The starting design is a nanobody that rests mainly by its CDR3 loop against a helical, largely hydrophobic face of an actinomycete RNA polymerase sigma-70 factor of the ECF subfamily. All structures and binding outcomes here are computational predictions, with nothing measured.

Target: MSAAEARTRFETLYRAHRAPVLAFLLRRTDQPADAADVLAEVFTTVWRRIDDVPDGDAALPWLFGVAHRSLANHSRGHRRRLRLVDALASALGRFTRTTAAGDHPVLDAALAELSDVDRTIVTLTAWEQRTPAEIAAILDLTPGTVRTRLHRARNRLRTALEEPSASRSAV

Starting nanobody: QVQLVESGGGLVQPGGRLRLSCAASGFTSAILMYQWYRQSPGTERELVAAIRVDDGSTDYGDSVKGRFTISRDNAKTTVYLEMNSLKPEDTATYYCSARVVLLDYWGRGTQVTVSS

Predicted structure:
């Protein structure tokens, strides 16, 4: 690939994918500055490996894979997803603190009880809307493993959110 | 304890219009998507329309594209389905649903009948 072609392809990938990659990172970091640092690292990797980036629909899952690995290498706050407050709301529109003060502590606790892998599968499904095949590629798993873990995680979330002590809606 | 209450259904002539409403209440800071489904007796529930909370993007079932519009109010507590150019085939019970992470919660439904 010529230098001009590489530059054009990089710019195309950046414009198309920076927003969804940033959203992925903001949901998984404690501070927006950390998300910005990892975003820069992701696109530095894209530039370095421009010939390895898949064409078409496979590009974004490949980028999420780089982001996932870059995030795992990022030491500060990397396993604490306490709040992505105003930055996430701005990046995702009016996704506000529908505040029920304290958010939903039952949901938050249920998500926190999942393993890191299971939580990543759940959030990639729910927020990034990735299929099991895409998630398998992102996490270096098989699609069957992803489907099995997702099924179990869904059941655990249902139990946690619909326990009698968690209060059921009135008639 | 998410509660979804549909309203606005009724009897309408072919070619007519209706606006369905779905009022959401309860402890739901993480609703990701609202959807409208419909079901006629003896059939499976069919997706009619969906709207994502985060970016407002919408999706529609093929049979209703161009005729139905899903929207949310600014207060984020009510979801609407504007139904235009109604056909007898649109006769069904219409259900509102809200997705919390991977879990779907359902309203009780409102009947829409399109008949001359």
């Amino acid at each position: 690939m010529s230098a001009a072609e590489a530059r054009t392809r990089f710019e195309t990938l950046y414009r198309a994918h920076r927003a969804p990659v940033l959203a992925f990172l903001l949901r998984r970091t404690d501070q927006p500055a950390d998300a910005a640092d990892v975003l820069a690292e992701v696109f530095t990797t894209v530039w370095r490996r421009i010939d390895d980036v898949p064409d078409g629909d496979a590009a974004l899952p490949w980028l999420f894979g780089v982001a996932h690995r870059s995030l795992a290498n990022h030491s500060r706050g990397h396993r604490r997803r306490l709040r992505l407050v105003d930055a996430l709301a701005s990046a995702l529109g009016r996704f506000t603190r529908t505040t029920a003060a304290g958010d939903h502590p039952v949901l938050d606790a249920a998500l926190a009880e999942l393993s890191d892998v299971d939580r990543t599968i759940v959030t990639l499904t729910a927020w990034e809307q990735r299929t099991p095949a895409e998630i398998a590629a992102i996490l270096d798993l098989t699609p069957g493993t992803v489907r099995t873990r997702l099924h179990r995680a869904r059941n655990r979330l249902r139990t946690a959110l619909e326990e009698p002590s968690a209060s059921r809606s009135a008639v | 304890q998410v509660q979804l209450v549909e309203s606005g259904g009724g009897l309408v002539q072919p070619g007519g219009r209706l606006r369905l409403s779905c009022a959401a209440s309860g402890f739901t800071s993480a609703i990701l998507m609202y959807q409208w489904y419909r079901q006629s007796p003896g059939t499976e529930r069919e997706l009619v329309a969906a709207i994502r909370v985060d970016d407002g993007s919408t999706d529609y079932g093929d049979s209703v594209k161009g005729r139905f519009t899903i929207s949310r109010d600014n207060a984020k507590t009510t979801v609407y389905l504007e139904m235009n150019s109604l056909k007898p085939e649109d006769t069904a019970t219409y259900y509102c649903s809200a997705r919390v992470v991977l879990l779907d919660y359902w309203g009780r439904g409102t009947q829409v009948t399109v008949s001359s």

Numbering runs sequentially along each chain, without an antibody scheme. In CDR3, Val101 lies against the target's Leu107, Trp127 and Leu157, Leu102 sits among Val122, Thr125, Leu150, Arg154 and Leu157, and Leu103 leans on Arg158. CDR1's Leu32 covers the target's Ala126 and Trp127, while CDR2's Arg52 hydrogen-bonds to Gln129. Each round alters the nanobody and is judged against the best design so far, the incumbent.

Round 1 combines T28S, L32S and R52F. Thr28 only grazes the target's His104, whereas Leu32 and Arg52 make the contacts just described. The result is a large predicted loss, with no reliable pose. Shrinking a hydrophobic contact and removing a hydrogen-bonding side chain could each hurt, but their effects can't be separated.

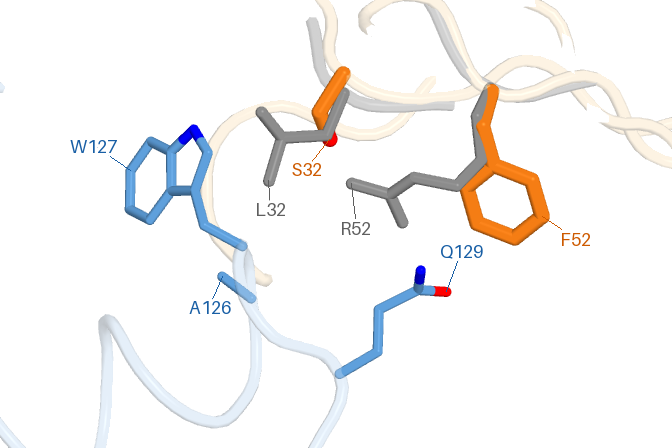
R52F and L32S, laid onto the earlier pose beside the target's Ala126, Trp127 and Gln129, with old side chains gray, new ones orange and target residues blue. Each close-up shows one of several predicted models, with close polar atoms joined by dashes; a bond that most other predictions lack is treated as absent in the text.

Round 2 tries V100W, at a CDR3 valine that just brushes the target's Leu161. The variant is a far poorer predicted binder and finds no convincing placement. A light contact need not mean spare room: the indole may be too bulky here, or may disturb the loop's shape.

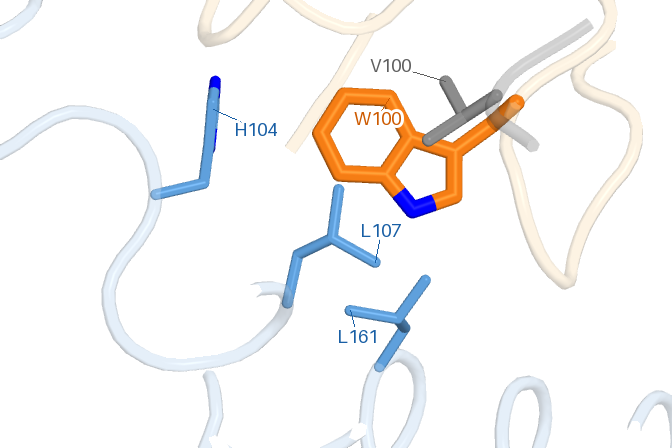
V100W, overlaid on the earlier pose with the target's His104, Leu107 and Leu161.

Round 3 pairs F27Y with Y105L. Phe27 in CDR1 has no lasting target contact, and Tyr105 in CDR3 skims the target's Glu162. This ranks worse, and its pose is uncertain. So little direct contact is at stake that the interface doesn't explain the loss.

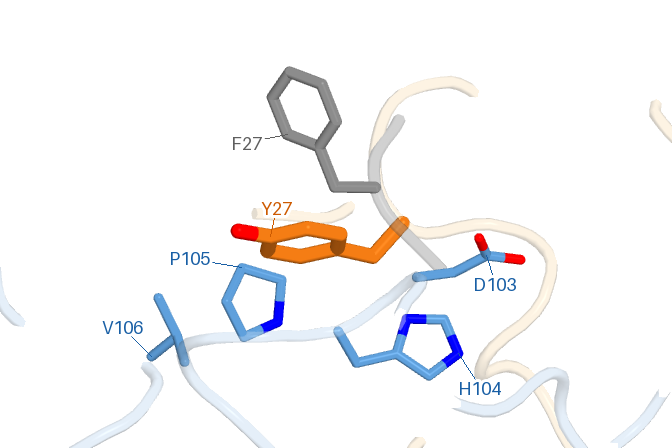
F27Y near the target's Asp103, His104, Pro105 and Val106.

Round 4 makes F27N and S29H in CDR1, where Phe27 stays off the target and Ser29 lightly meets its His104. The pair is a predicted loss, again without a dependable pose. Phenylalanine at this position often supports CDR1 from within, which could account for both rounds that replace it, though neither tests it alone.

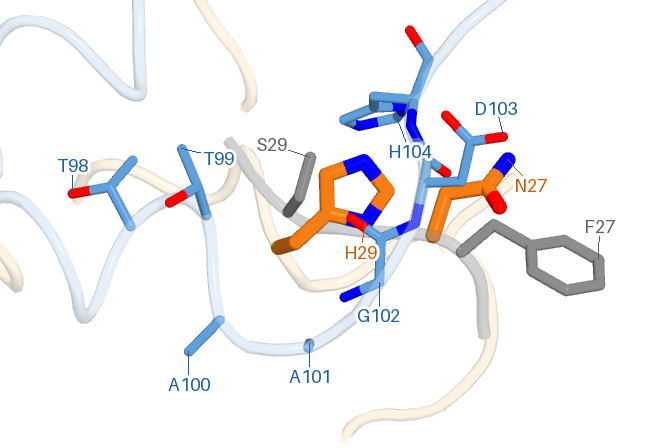
S29H and F27N alongside the target stretch from Thr98 to His104.

Round 5 is V53L, at a CDR2 residue with no consistent target contact. It ranks about the same, so the incumbent stays. Leu53 doesn't engage the target either, although the pose shifts and Leu102 picks up the target's Ala126. The extra carbon appears to be tolerated because it lies outside the interface.

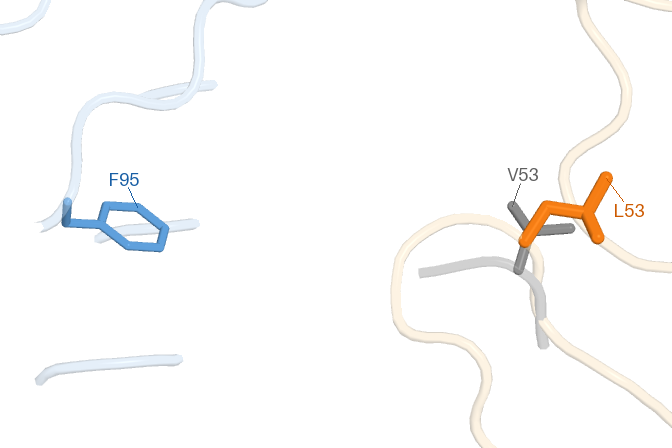
V53L with the target's Phe95.

Round 6 makes L102V, shortening the side chain that sits among the target's Val122, Thr125, Leu150, Arg154 and Leu157. This is a better predicted binder and becomes the incumbent. In a shifted pose, Val102 gives up Leu157, keeps the other neighbors and adds a backbone hydrogen bond to Arg154. The shorter side chain probably lets the loop settle where that bond can form.

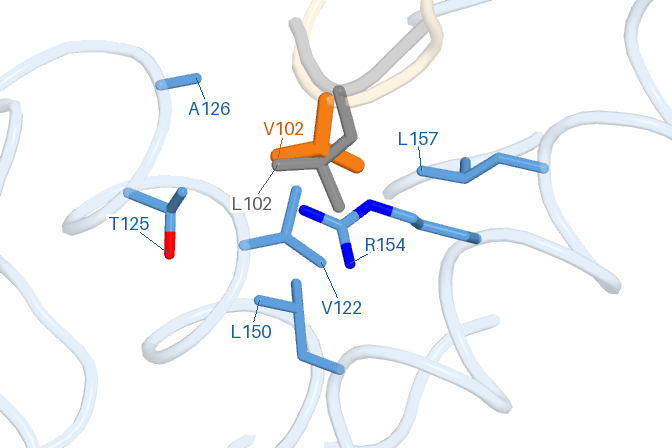
L102V among the target's Val122, Thr125, Ala126, Leu150, Arg154 and Leu157.

Round 7 brings A30L, V101W and Y105R. In the incumbent, Ala30 touches the target's His104 and makes a backbone hydrogen bond to it, Val101 rests on Leu107, and Tyr105 is at the fringe of Glu162. Together they rank worse.

The new contacts look attractive: Trp101 spreads over the target's Leu107, Leu111, Val122, Ala126 and Trp127, and Arg105 forms a salt bridge with Glu162. But the pose moves, Leu30 lacks the hydrogen bond, and Val102 and Leu103 lose the target's Leu150 and Leu157, respectively. The added bulk may be levering CDR3 out of its seat.

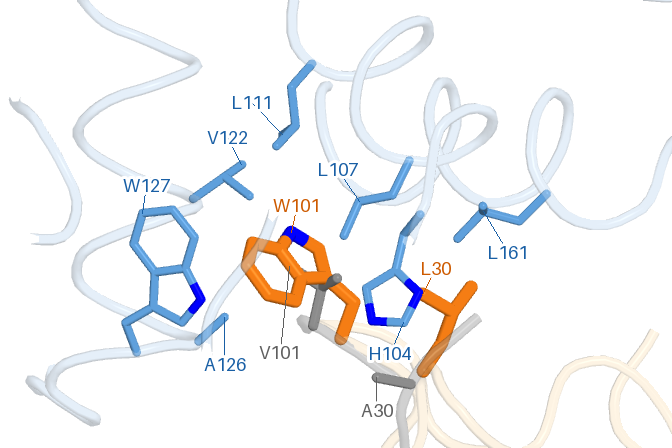
V101W and A30L, with target residues including His104, Leu107, Leu111 and Trp127.

Round 8 introduces T28H, S29G and L103V. Thr28 and Ser29 both graze the target's His104, Ser29 also brushes Leu107 and Leu161, and Leu103 lies along Arg154, Leu157 and Arg158. The set is a predicted gain, and all three changes carry forward. His28 now rests on the target's Val106, Gly29 remains peripheral, and Val103 keeps Leu157 and Arg158 while leaving Arg154. The new CDR1 contact, glycine's backbone freedom or a more compact CDR3 could each contribute.

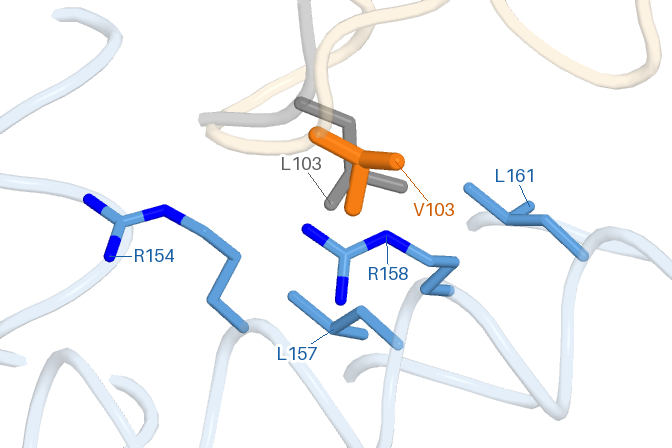
L103V against the target's Arg154, Leu157, Arg158 and Leu161.

Round 9 tests V103W, replacing the valine that lies on the target's Leu157 and Arg158. It ranks far worse, and no trustworthy pose emerges. This spot against the helix has accommodated both leucine and valine, so a rigid double ring is probably more than it can hold.

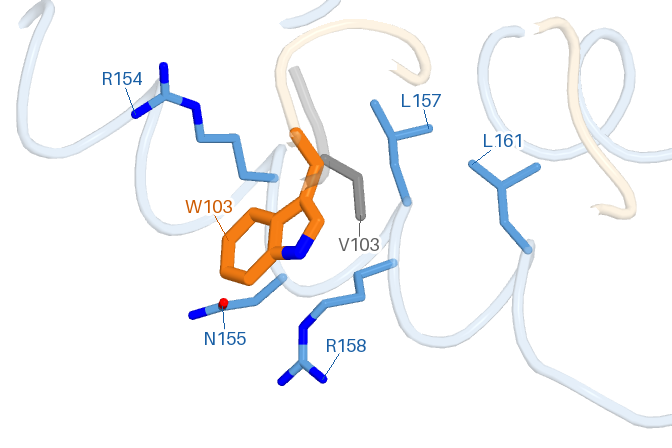
V103W beside the target's Arg154, Asn155, Leu157, Arg158 and Leu161.

Round 10 applies V102L, restoring the original residue. The incumbent's Val102 contacts the target's Val122, Thr125, Leu150 and Arg154, with its backbone bond to Arg154. The outcome is a large predicted loss. Leu102 keeps all those neighbors and even adds Ala126, but the hydrogen bond disappears. As in round 6, close seating of the backbone seems to matter more than extra side-chain coverage.

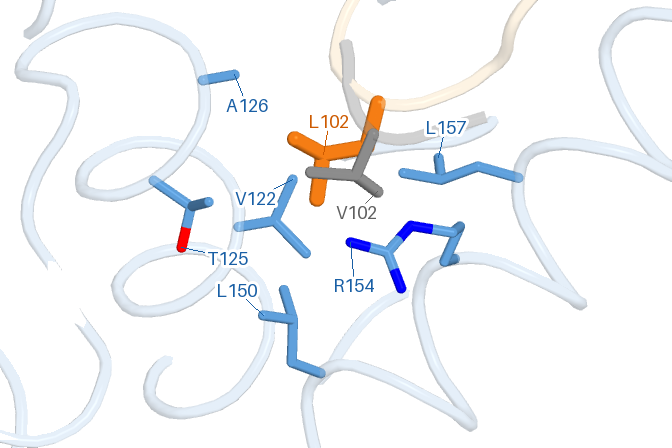
V102L surrounded by the target's Val122, Thr125, Ala126, Leu150, Arg154 and Leu157.

Round 11 joins H28P and Y105F. His28 sits on the target's Val106, while Tyr105 makes only glancing contact with Leu161 and Glu162. The variant is a better predicted binder and takes over as incumbent.

Pro28 touches both Val106 and Leu161, and its backbone hydrogen-bonds to that of the target's Leu107. Proline has no amide hydrogen, so its carbonyl must be the acceptor. Phe105 settles onto Leu161 and Glu162, while Val102 lets go of Leu150. A stiffer CDR1 and a less polar ring could both suit this patch, but the round doesn't divide the credit.

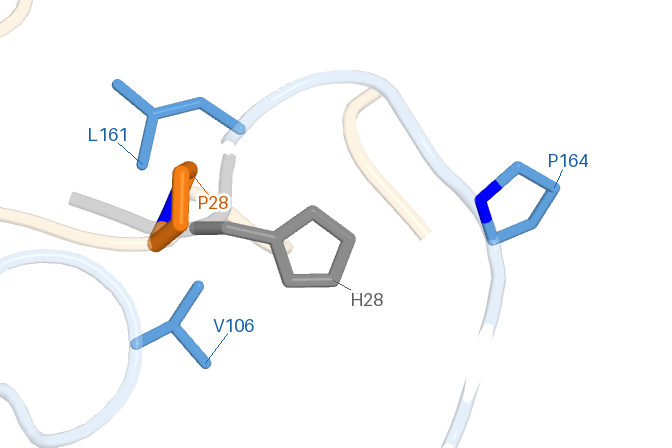
H28P with the target's Val106, Leu161 and Pro164.

Round 12 makes P28T, exchanging the proline that contacts the target's Val106, Leu161 and Leu107 backbone for the starting residue. That is a predicted loss. Thr28 keeps only Val106, and contacts gained by Ala30, Val100 and Val102 don't compensate. This isolates an advantage of proline over threonine, plausibly because the ring provides a nonpolar surface while holding the backbone ready for its hydrogen bond.

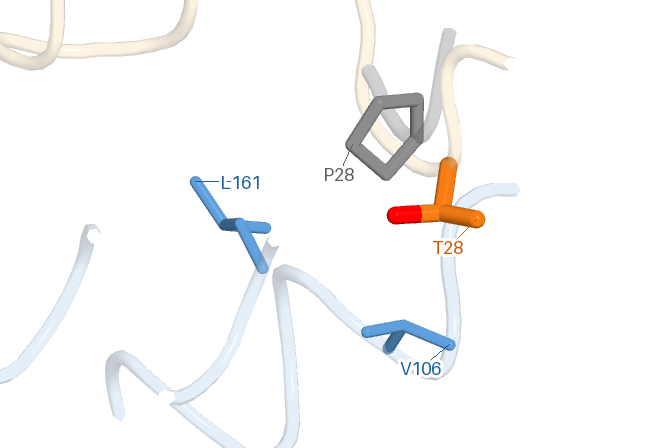
P28T next to the target's Val106 and Leu161.

Round 13 groups A30L, R52N and V101T. Ala30 now scarcely meets the target's His104, Arg52 lies against Gln129, and Val101 contacts Leu107 and Ala126. The combination ranks far worse. Leu30 reaches the target's Thr99 and makes a backbone hydrogen bond to His104, but Asn52 loses hold of the target and Thr101 retains only Leu107. Likely costs are asparagine's short reach and a hydroxyl placed in hydrophobic surroundings, though neither is tested separately.

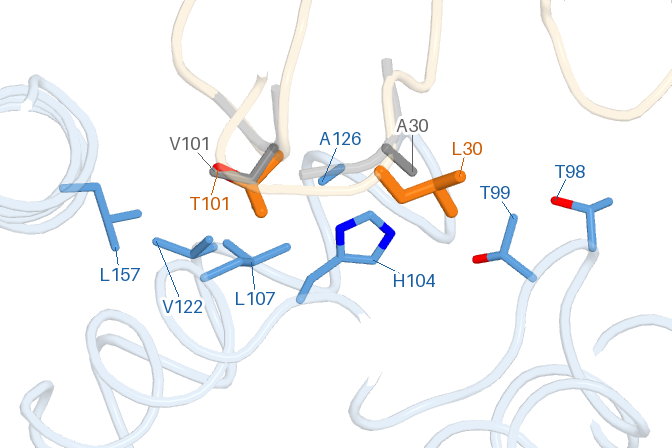
V101T and A30L, with target residues including Thr99, His104, Leu107 and Ala126.

Round 14 couples L32F with D54Q. Leu32 rests on the target's Ala126, and Asp54 in CDR2 just reaches Gln129. The result is a much poorer predicted binder. Phe32 contacts the target's Ala100, Ala126 and Trp127, while Gln54 brushes its Arg27, Trp127 and Gln129. These broader contacts offer no clear explanation; crowding by the ring and the removal of a negative charge are both possibilities.

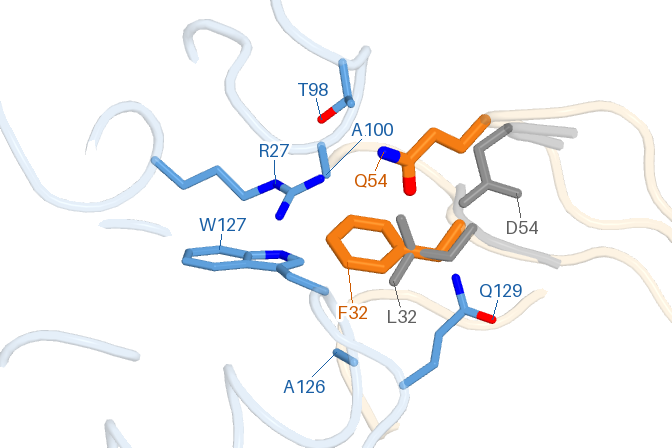
L32F and D54Q, with target residues including Arg27, Ala100, Ala126, Trp127 and Gln129.

Round 15 tries V102L on the current incumbent, whose Val102 touches the target's Val122, Thr125 and Arg154 and hydrogen-bonds to the last through its backbone. Once more the predicted loss is large. Leu102 gains Ala126 but forfeits the hydrogen bond, and neighboring Val101 loses its own contact with Ala126. The longer side chain appears to displace the loop in this background too.

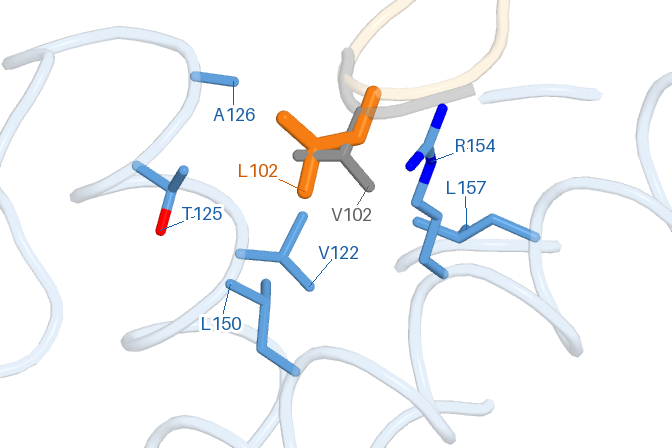
V102L in the later design, with the target's Val122, Thr125, Ala126, Leu150, Arg154 and Leu157.

Round 16 makes L32S and V103L. Leu32 covers the target's Ala126, and Val103 lies across Leu157, Arg158 and Leu161. This ranks far worse. Ser32 falls out of contact, while Leu103 keeps valine's partners and adds Arg154. Farther away, Pro28 loses Val106 and its bond to Leu107, and Val100 also comes off Leu107. Either change might tilt the nanobody enough to loosen that edge.

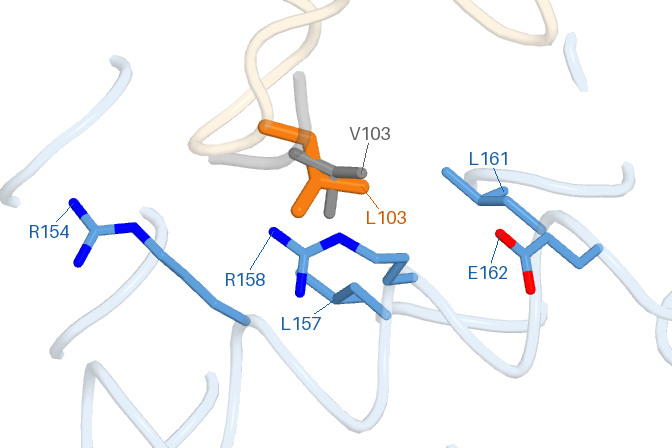
V103L along the target's Arg154, Leu157, Arg158, Leu161 and Glu162.

The best design overall is the one from round 11, carrying T28P, S29G, L102V, L103V and Y105F. It is a far better predicted binder than the start, and its interface is modelled with confidence.

Final nanobody: QVQLVESGGGLVQPGGRLRLSCAASGFPGAILMYQWYRQSPGTERELVAAIRVDDGSTDYGDSVKGRFTISRDNAKTTVYLEMNSLKPEDTATYYCSARVVVVDFWGRGTQVTVSS

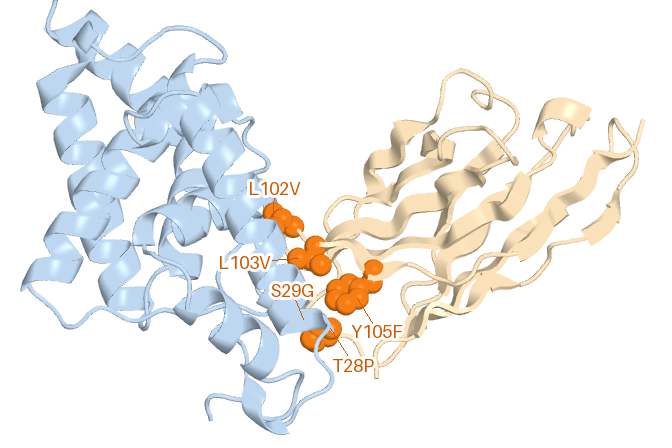
The whole final complex, with the target pale blue, the nanobody pale orange and side chains that differ from the start as orange spheres.

For this target, the predictions favor compact hydrophobic side chains that let the backbone come close. CDR3 carries the interface with a run of valines: Val100 on the target's Leu107, Val101 on Leu107 and Ala126, Val102 on Val122, Thr125 and Arg154, and Val103 on Leu157, Arg158 and Leu161. The evidence is strongest at nanobody position 102, where valine consistently beats leucine and comes with a backbone hydrogen bond to Arg154.

Around that core, they favor proline at nanobody position 28, against the target's Val106 and Leu161 and bonded to the Leu107 backbone. The best design also has a nonpolar ring at 105 over Leu161 and Glu162, a medium aliphatic residue at 32 over Ala126, a long arginine at 52 reaching Gln129, and glycine at 29, though these were only varied alongside other changes.

The predictions argue against tryptophan at nanobody positions 100 and 103 and leucine at 102. More tentatively, they discourage bulk or polarity at 101 and replacing Phe27 or Leu32. Here a side chain that touches more of the target often belongs to a poorer predicted binder, so check whether the backbone hydrogen bonds and neighboring contacts survive.